Mutations in a minibinder against thioredoxin-dependent peroxiredoxin

Target, thioredoxin-dependent peroxiredoxin: MAHLQDQLDLITENTRNLVQPERLAISDRAVEELFTTGIEQHILPVGAKAPEFELPDATGRTVRSQDLLALGPLVINFFRGRWCPYCVTELEAWRDLYPVVREQGGLVVAISPQTQRQSDFTAGHHKLPFPLLTDFECQLASQFGLMYSVPDYQRNYYRSILVNIPFVNGEESWRLPLPATYVVGQDGTVVFAEAYADFRVRPEPEEVLAPLLARQR

Starting binder: NEEDETEKKLTKIAFDAEDEVLKKYDPEKYKKMSKKEQKKAIKKMFKEFVKLTKKEIGNDEKLKKLFDGALKNNPEFMFRFMRQVQKAN

All structures and outcomes described here were computed rather than measured.

In round 1, the binder with T11Y was predicted to bind less avidly than the starting design, which remained the current lead. In helix 1, threonine had rested against target N164 and F167. Tyrosine kept N164, reached L162 and hydrogen-bonded to the R159 backbone, but lost F167, suggesting that a small side chain fitted better.

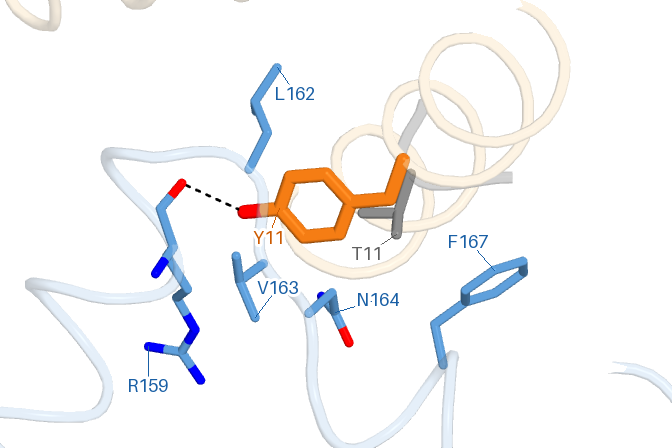
T11Y beside target R159, L162, N164 and F167, with the old side chain gray, the new one orange and target residues blue. Only one of the repeated predictions is pictured each time, with dashes for its possible hydrogen bonds; the text goes by what most predictions agree on, which may be fewer bonds.

In round 2, D19E shifted predicted binding upward and was carried forward. This helix 1 aspartate had paired with target R82 and touched F121. Glutamate kept both, packed against R82 and added a salt bridge to R117. Its extra methylene probably let one carboxylate serve both arginines.

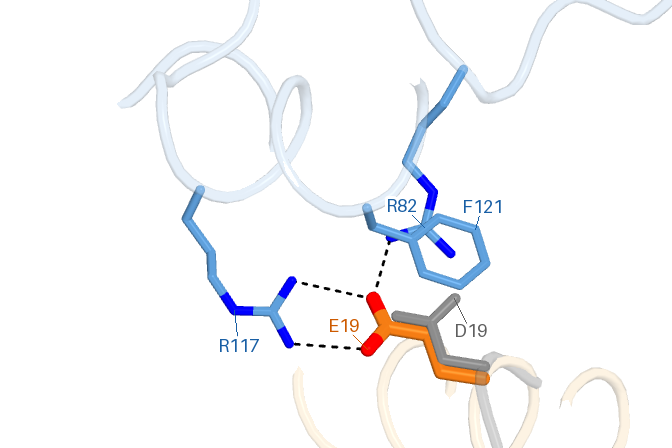
D19E with target R82, R117 and F121.

In round 3, under E7W/K8N/N89R, predicted affinity moved downward. In helix 1, W7 traded a salt bridge with target R159 for packing, while N8 gave up F167 and a salt bridge with E172 for a hydrogen bond to N164. The terminal R89 made no lasting contact. The lost charge pairs may have mattered, but no mutation was isolated.

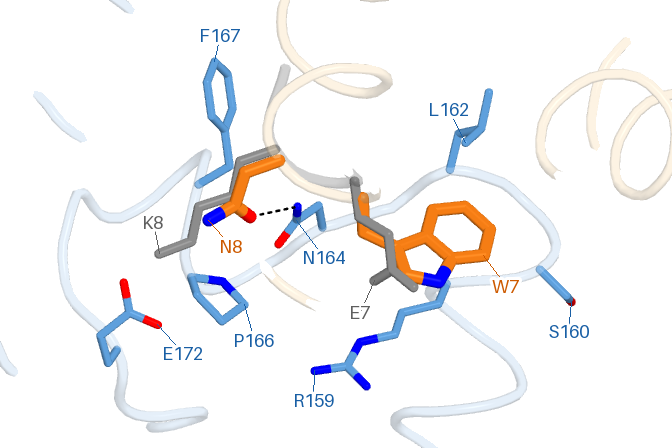
E7W/K8N near target R159, N164, F167 and E172.

In round 4, the E19D/Y25Q/F79E variant lost a great deal of predicted affinity. Reverting position 19 removed its bridge to target R117, while loop position 25 still only grazed H125. In helix 5, E79 lost target N14 and placed a charge against hydrophobic L18, which plausibly compounded the cost of the reversion.

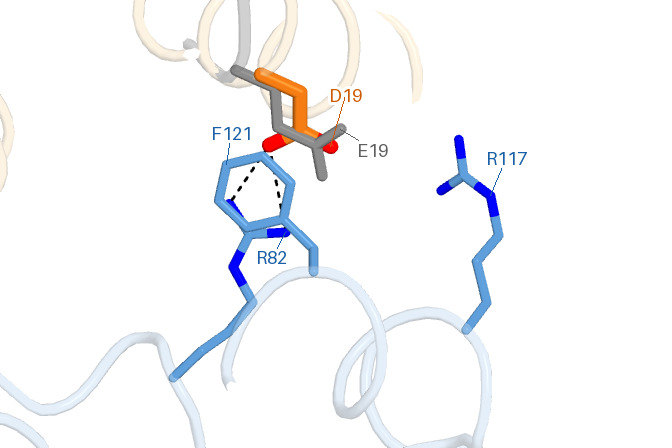
E19D with target R82, R117 and F121.

In round 5, the modelled complex with F15Q/E76D/F79L was about as tight as with the current lead, which was retained. Q15 in helix 1 kept target R82 and exchanged V168 for a hydrogen bond to Q118. In helix 5, the shorter D76 held Y157 and I161 but lost V19 and R23, and L79 touched T15 instead of L18. Gains and losses may have cancelled.

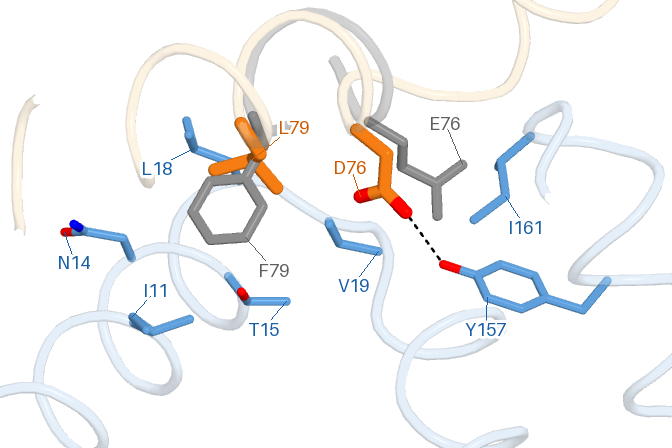
E76D/F79L near target N14, T15, L18, V19, Y157 and I161.

In round 6, predicted binding under N73E/K87H/A88N was preserved, and the current lead stood. In the terminal loop, H87 kept target T89 and exchanged I11 for V88 and E92. E73 in helix 4 only brushed target R23, and N88 only brushed E92, consistent with peripheral roles.

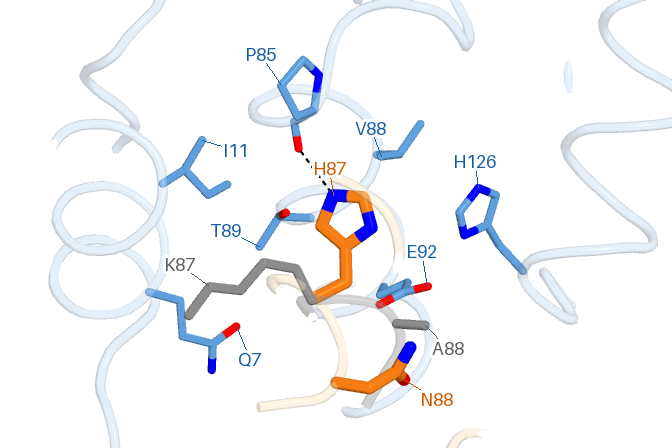
K87H/A88N near target I11, V88, T89 and E92.

In round 7, the binder with E19R/F77Y/R83F was expected to bind less avidly than the current lead. R19 lost both salt bridges and brought a positive charge near target R117. In helix 5, Y77 lost target I161, while F83 added I11 to its contact with P85. The charge reversal was a likely cause, though it was not tested alone.

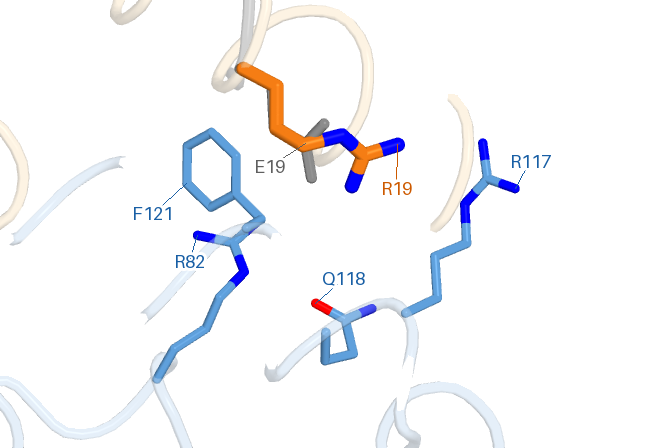
E19R with target R82, R117 and F121.

In round 8, E7N/F79L/K87V moved predicted binding upward and became the current lead. N7 replaced the salt bridge to target R159 with packing and hydrogen bonds to the R159 backbone and N164, while binder D4 took up the bridge. L79 added target T15 to N14 and L18, and V87 let go of I11 and T89. The richer polar network and the leucine's fit may both have helped, but the credit could not be divided.

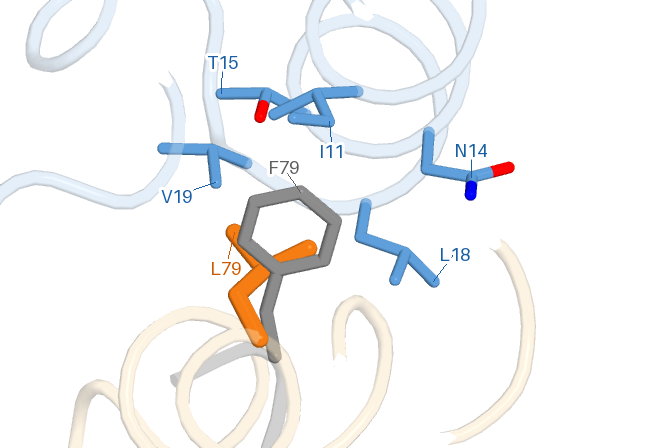
F79L against target N14, T15 and L18.

In round 9, under Y25L, predicted affinity did not move appreciably, and the mutation was not kept. The loop tyrosine had lain at the fringe of target H125 and leucine made no steady contact, so the ring apparently contributed little.

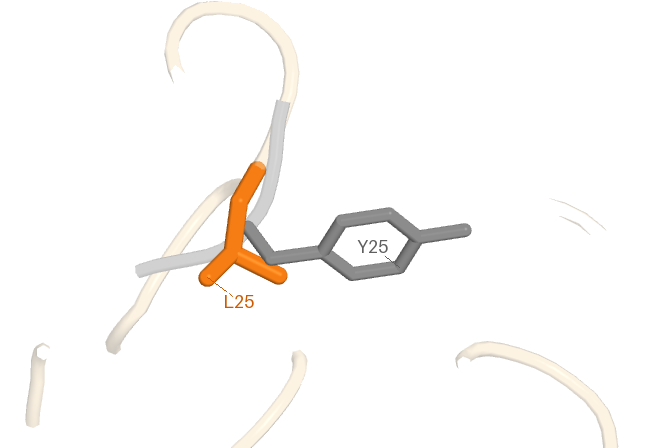
Y25L, with no target residue close enough to be drawn.

In round 10, the F77I variant gained predicted affinity and became the current lead. Both side chains packed on target I161 and L162, so their own contacts did not explain the gain. The smaller, branched residue may have let helix 5 settle differently: binder R80 now touched target W83, and binder Q84 hydrogen-bonded to H126.

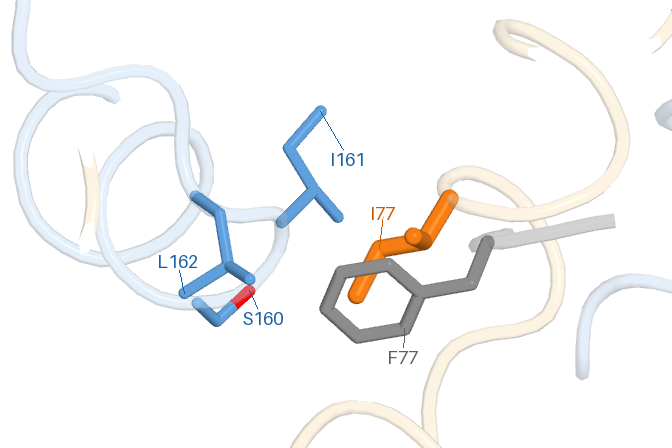
F77I against target I161 and L162.

In round 11, the modelled complex with K8Y/F15T/R80I was looser than with the current lead. Y8 lost the salt bridge to target E172. T15 kept F167 but no longer reached R82 or V168, and I80 in helix 5 lost W83 and a hydrogen bond to the I161 backbone. Any of these losses could have contributed.

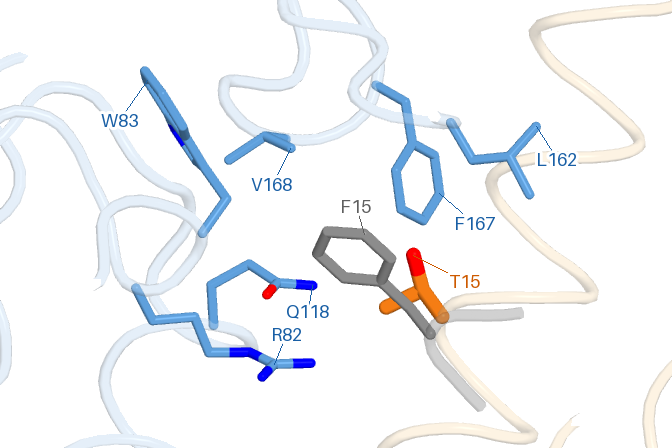
F15T near target R82, F167 and V168.

In round 12, predicted binding under R80I alone was preserved, and the current lead stayed. Isoleucine packed on target P85 in place of the arginine's contacts with W83 and I161. The arginine thus seemed dispensable, and its replacement alone did not account for round 11.

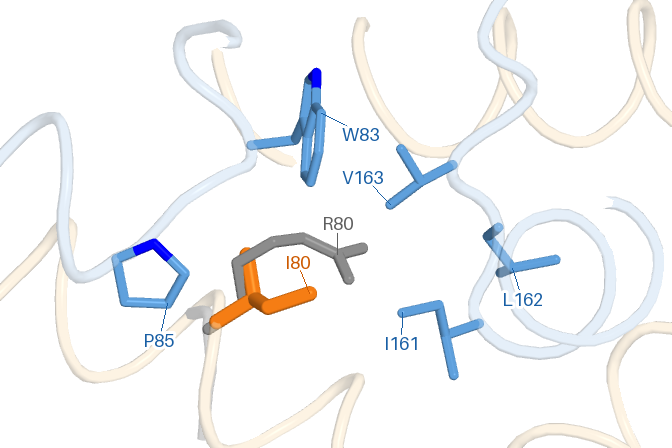
R80I near target W83, P85 and I161.

In round 13, the binder with E76F was predicted to bind less avidly than the current lead. Glutamate had formed a salt bridge with target R23, hydrogen-bonded to Y157 and packed on V19 and I161. Phenylalanine touched only P85 and I161. Since aspartate had been tolerated in round 5 while keeping the Y157 bond, the site probably favored a polar acceptor.

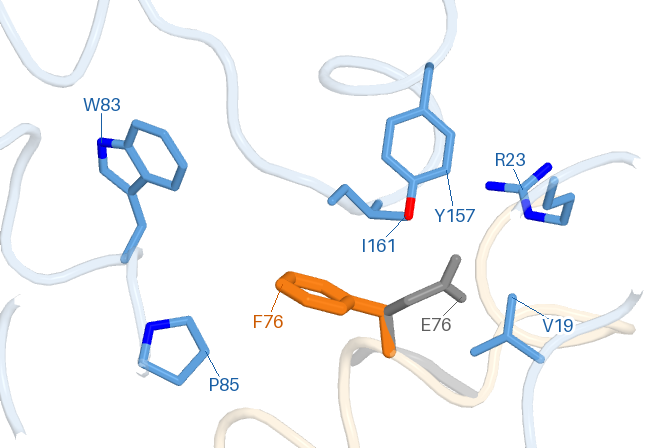
E76F near target V19, R23, P85, Y157 and I161.

In round 14, L22F/F67H/P75N shifted predicted binding downward. F22 in helix 1 kept target H125 but lost F121, and H67 in helix 4 lost L162. N75 in helix 5 gave up V19 while gaining a hydrogen bond to the L18 backbone. Reduced hydrophobic packing was a plausible shared cause.

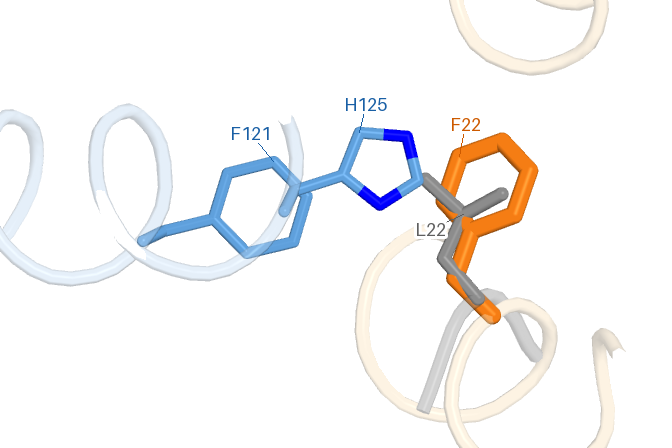
L22F with target F121 and H125.

In round 15, under K8Y alone, predicted affinity stayed level, and lysine was retained. Tyrosine kept target N164 and F167 and added P166, perhaps offsetting the lost bridge to E172. With R80I also neutral, the round 11 loss pointed to F15T or to the combination.

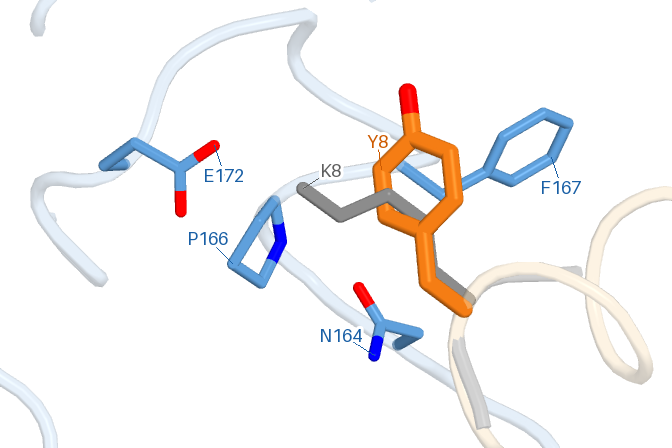
K8Y near target N164, P166, F167 and E172.

In round 16, the R83K variant kept its predicted affinity and was not adopted. The helix 5 lysine still packed on target I11 and P85 but lost the hydrogen bond to T89, suggesting that this bond added little.

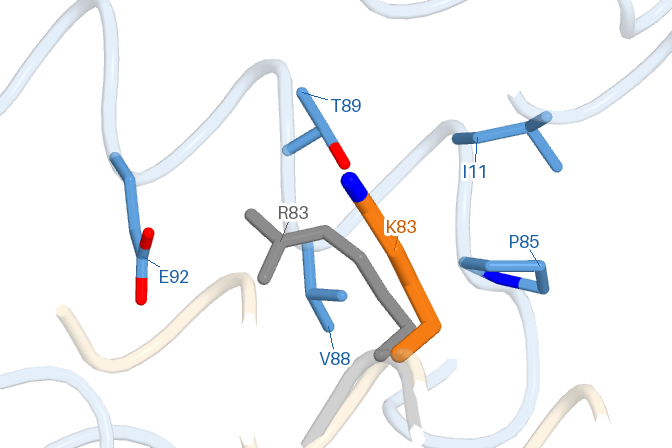
R83K near target I11, P85 and T89.

In round 17, the modelled complex with F67M was about as tight as with the current lead, which again stood. Methionine covered target L162 as phenylalanine had, so a hydrophobic side chain appeared sufficient without a ring.

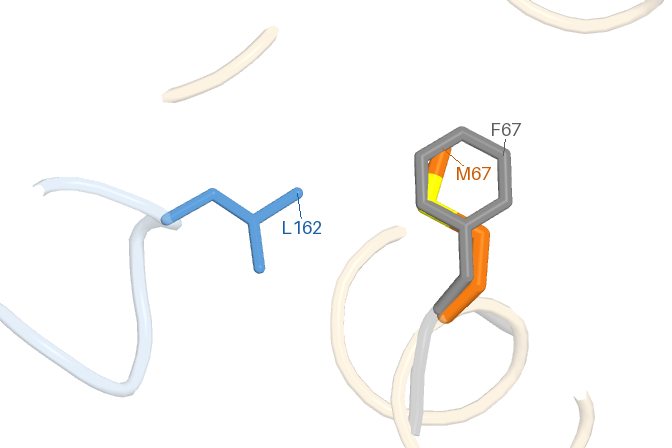
F67M against target L162.

In round 18, predicted binding under D4E/G69E/A88G was preserved, and the mutations were not kept. E4 in helix 1 maintained the salt bridge to target R159 and the hydrogen bond to N164, and no longer lay near the like charge of E172. Positions 69, in helix 4, and 88, in the terminal loop, had no steady target contact before or after.

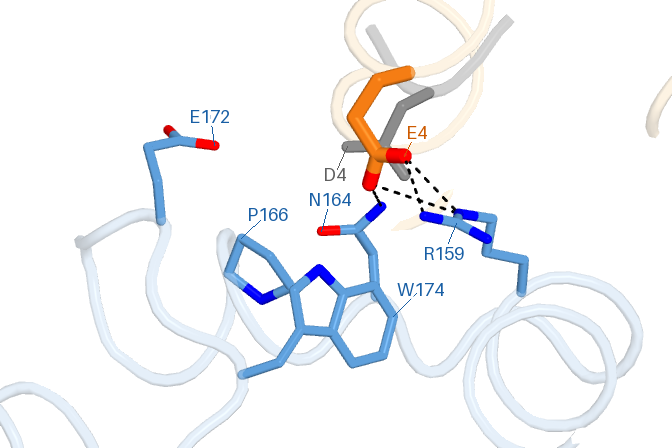
D4E near target R159, N164 and E172.

The best design overall came from round 10 and carried E7N/D19E/F77I/F79L/K87V. It had a confidently modelled interface and was predicted to bind far better than the starting design.

Final binder: NEEDETNKKLTKIAFDAEEEVLKKYDPEKYKKMSKKEQKKAIKKMFKEFVKLTKKEIGNDEKLKKLFDGALKNNPEIMLRFMRQVQVAN

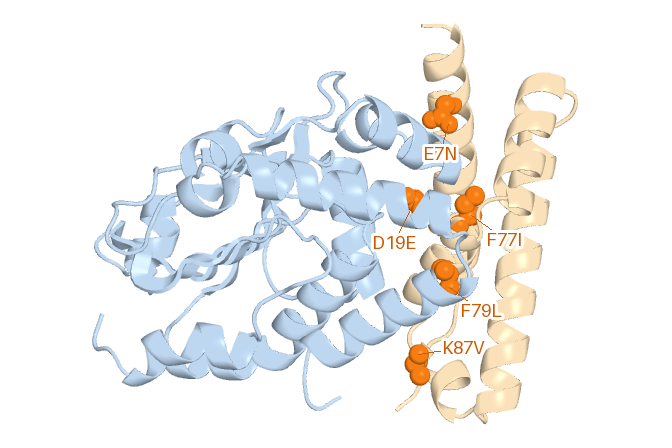
The final complex, with the target pale blue, the binder pale orange and side chains that differ from the start as orange spheres.

Overall, the predictions favored an interface carried by binder helices 1 and 5. In helix 1, they favored glutamate at 19, long enough to bridge target R82 and R117, a small residue at 11 against F167, and a side chain at 15 that reached R82, as phenylalanine and glutamine did. An acid at 4 with asparagine at 7 suited target R159 and N164. In helix 5, they favored an acid at 76 near target Y157 and R23, isoleucine at 77 on I161 and L162, and a nonpolar residue such as leucine at 79 against N14, T15 and L18. Phenylalanine or methionine at 67 in helix 4 also covered target L162. Binder positions 8, 25, 80 and 83 tolerated the single substitutions tried.

The clearest changes to avoid were aromatic rings at binder positions 11 and 76 and shortening of the acid at 19. On evidence from combined mutations only, the predictions also disfavored a positive charge at 19, an acid at 79, threonine at 15 and loss of hydrophobic packing at 22, 67 and 75.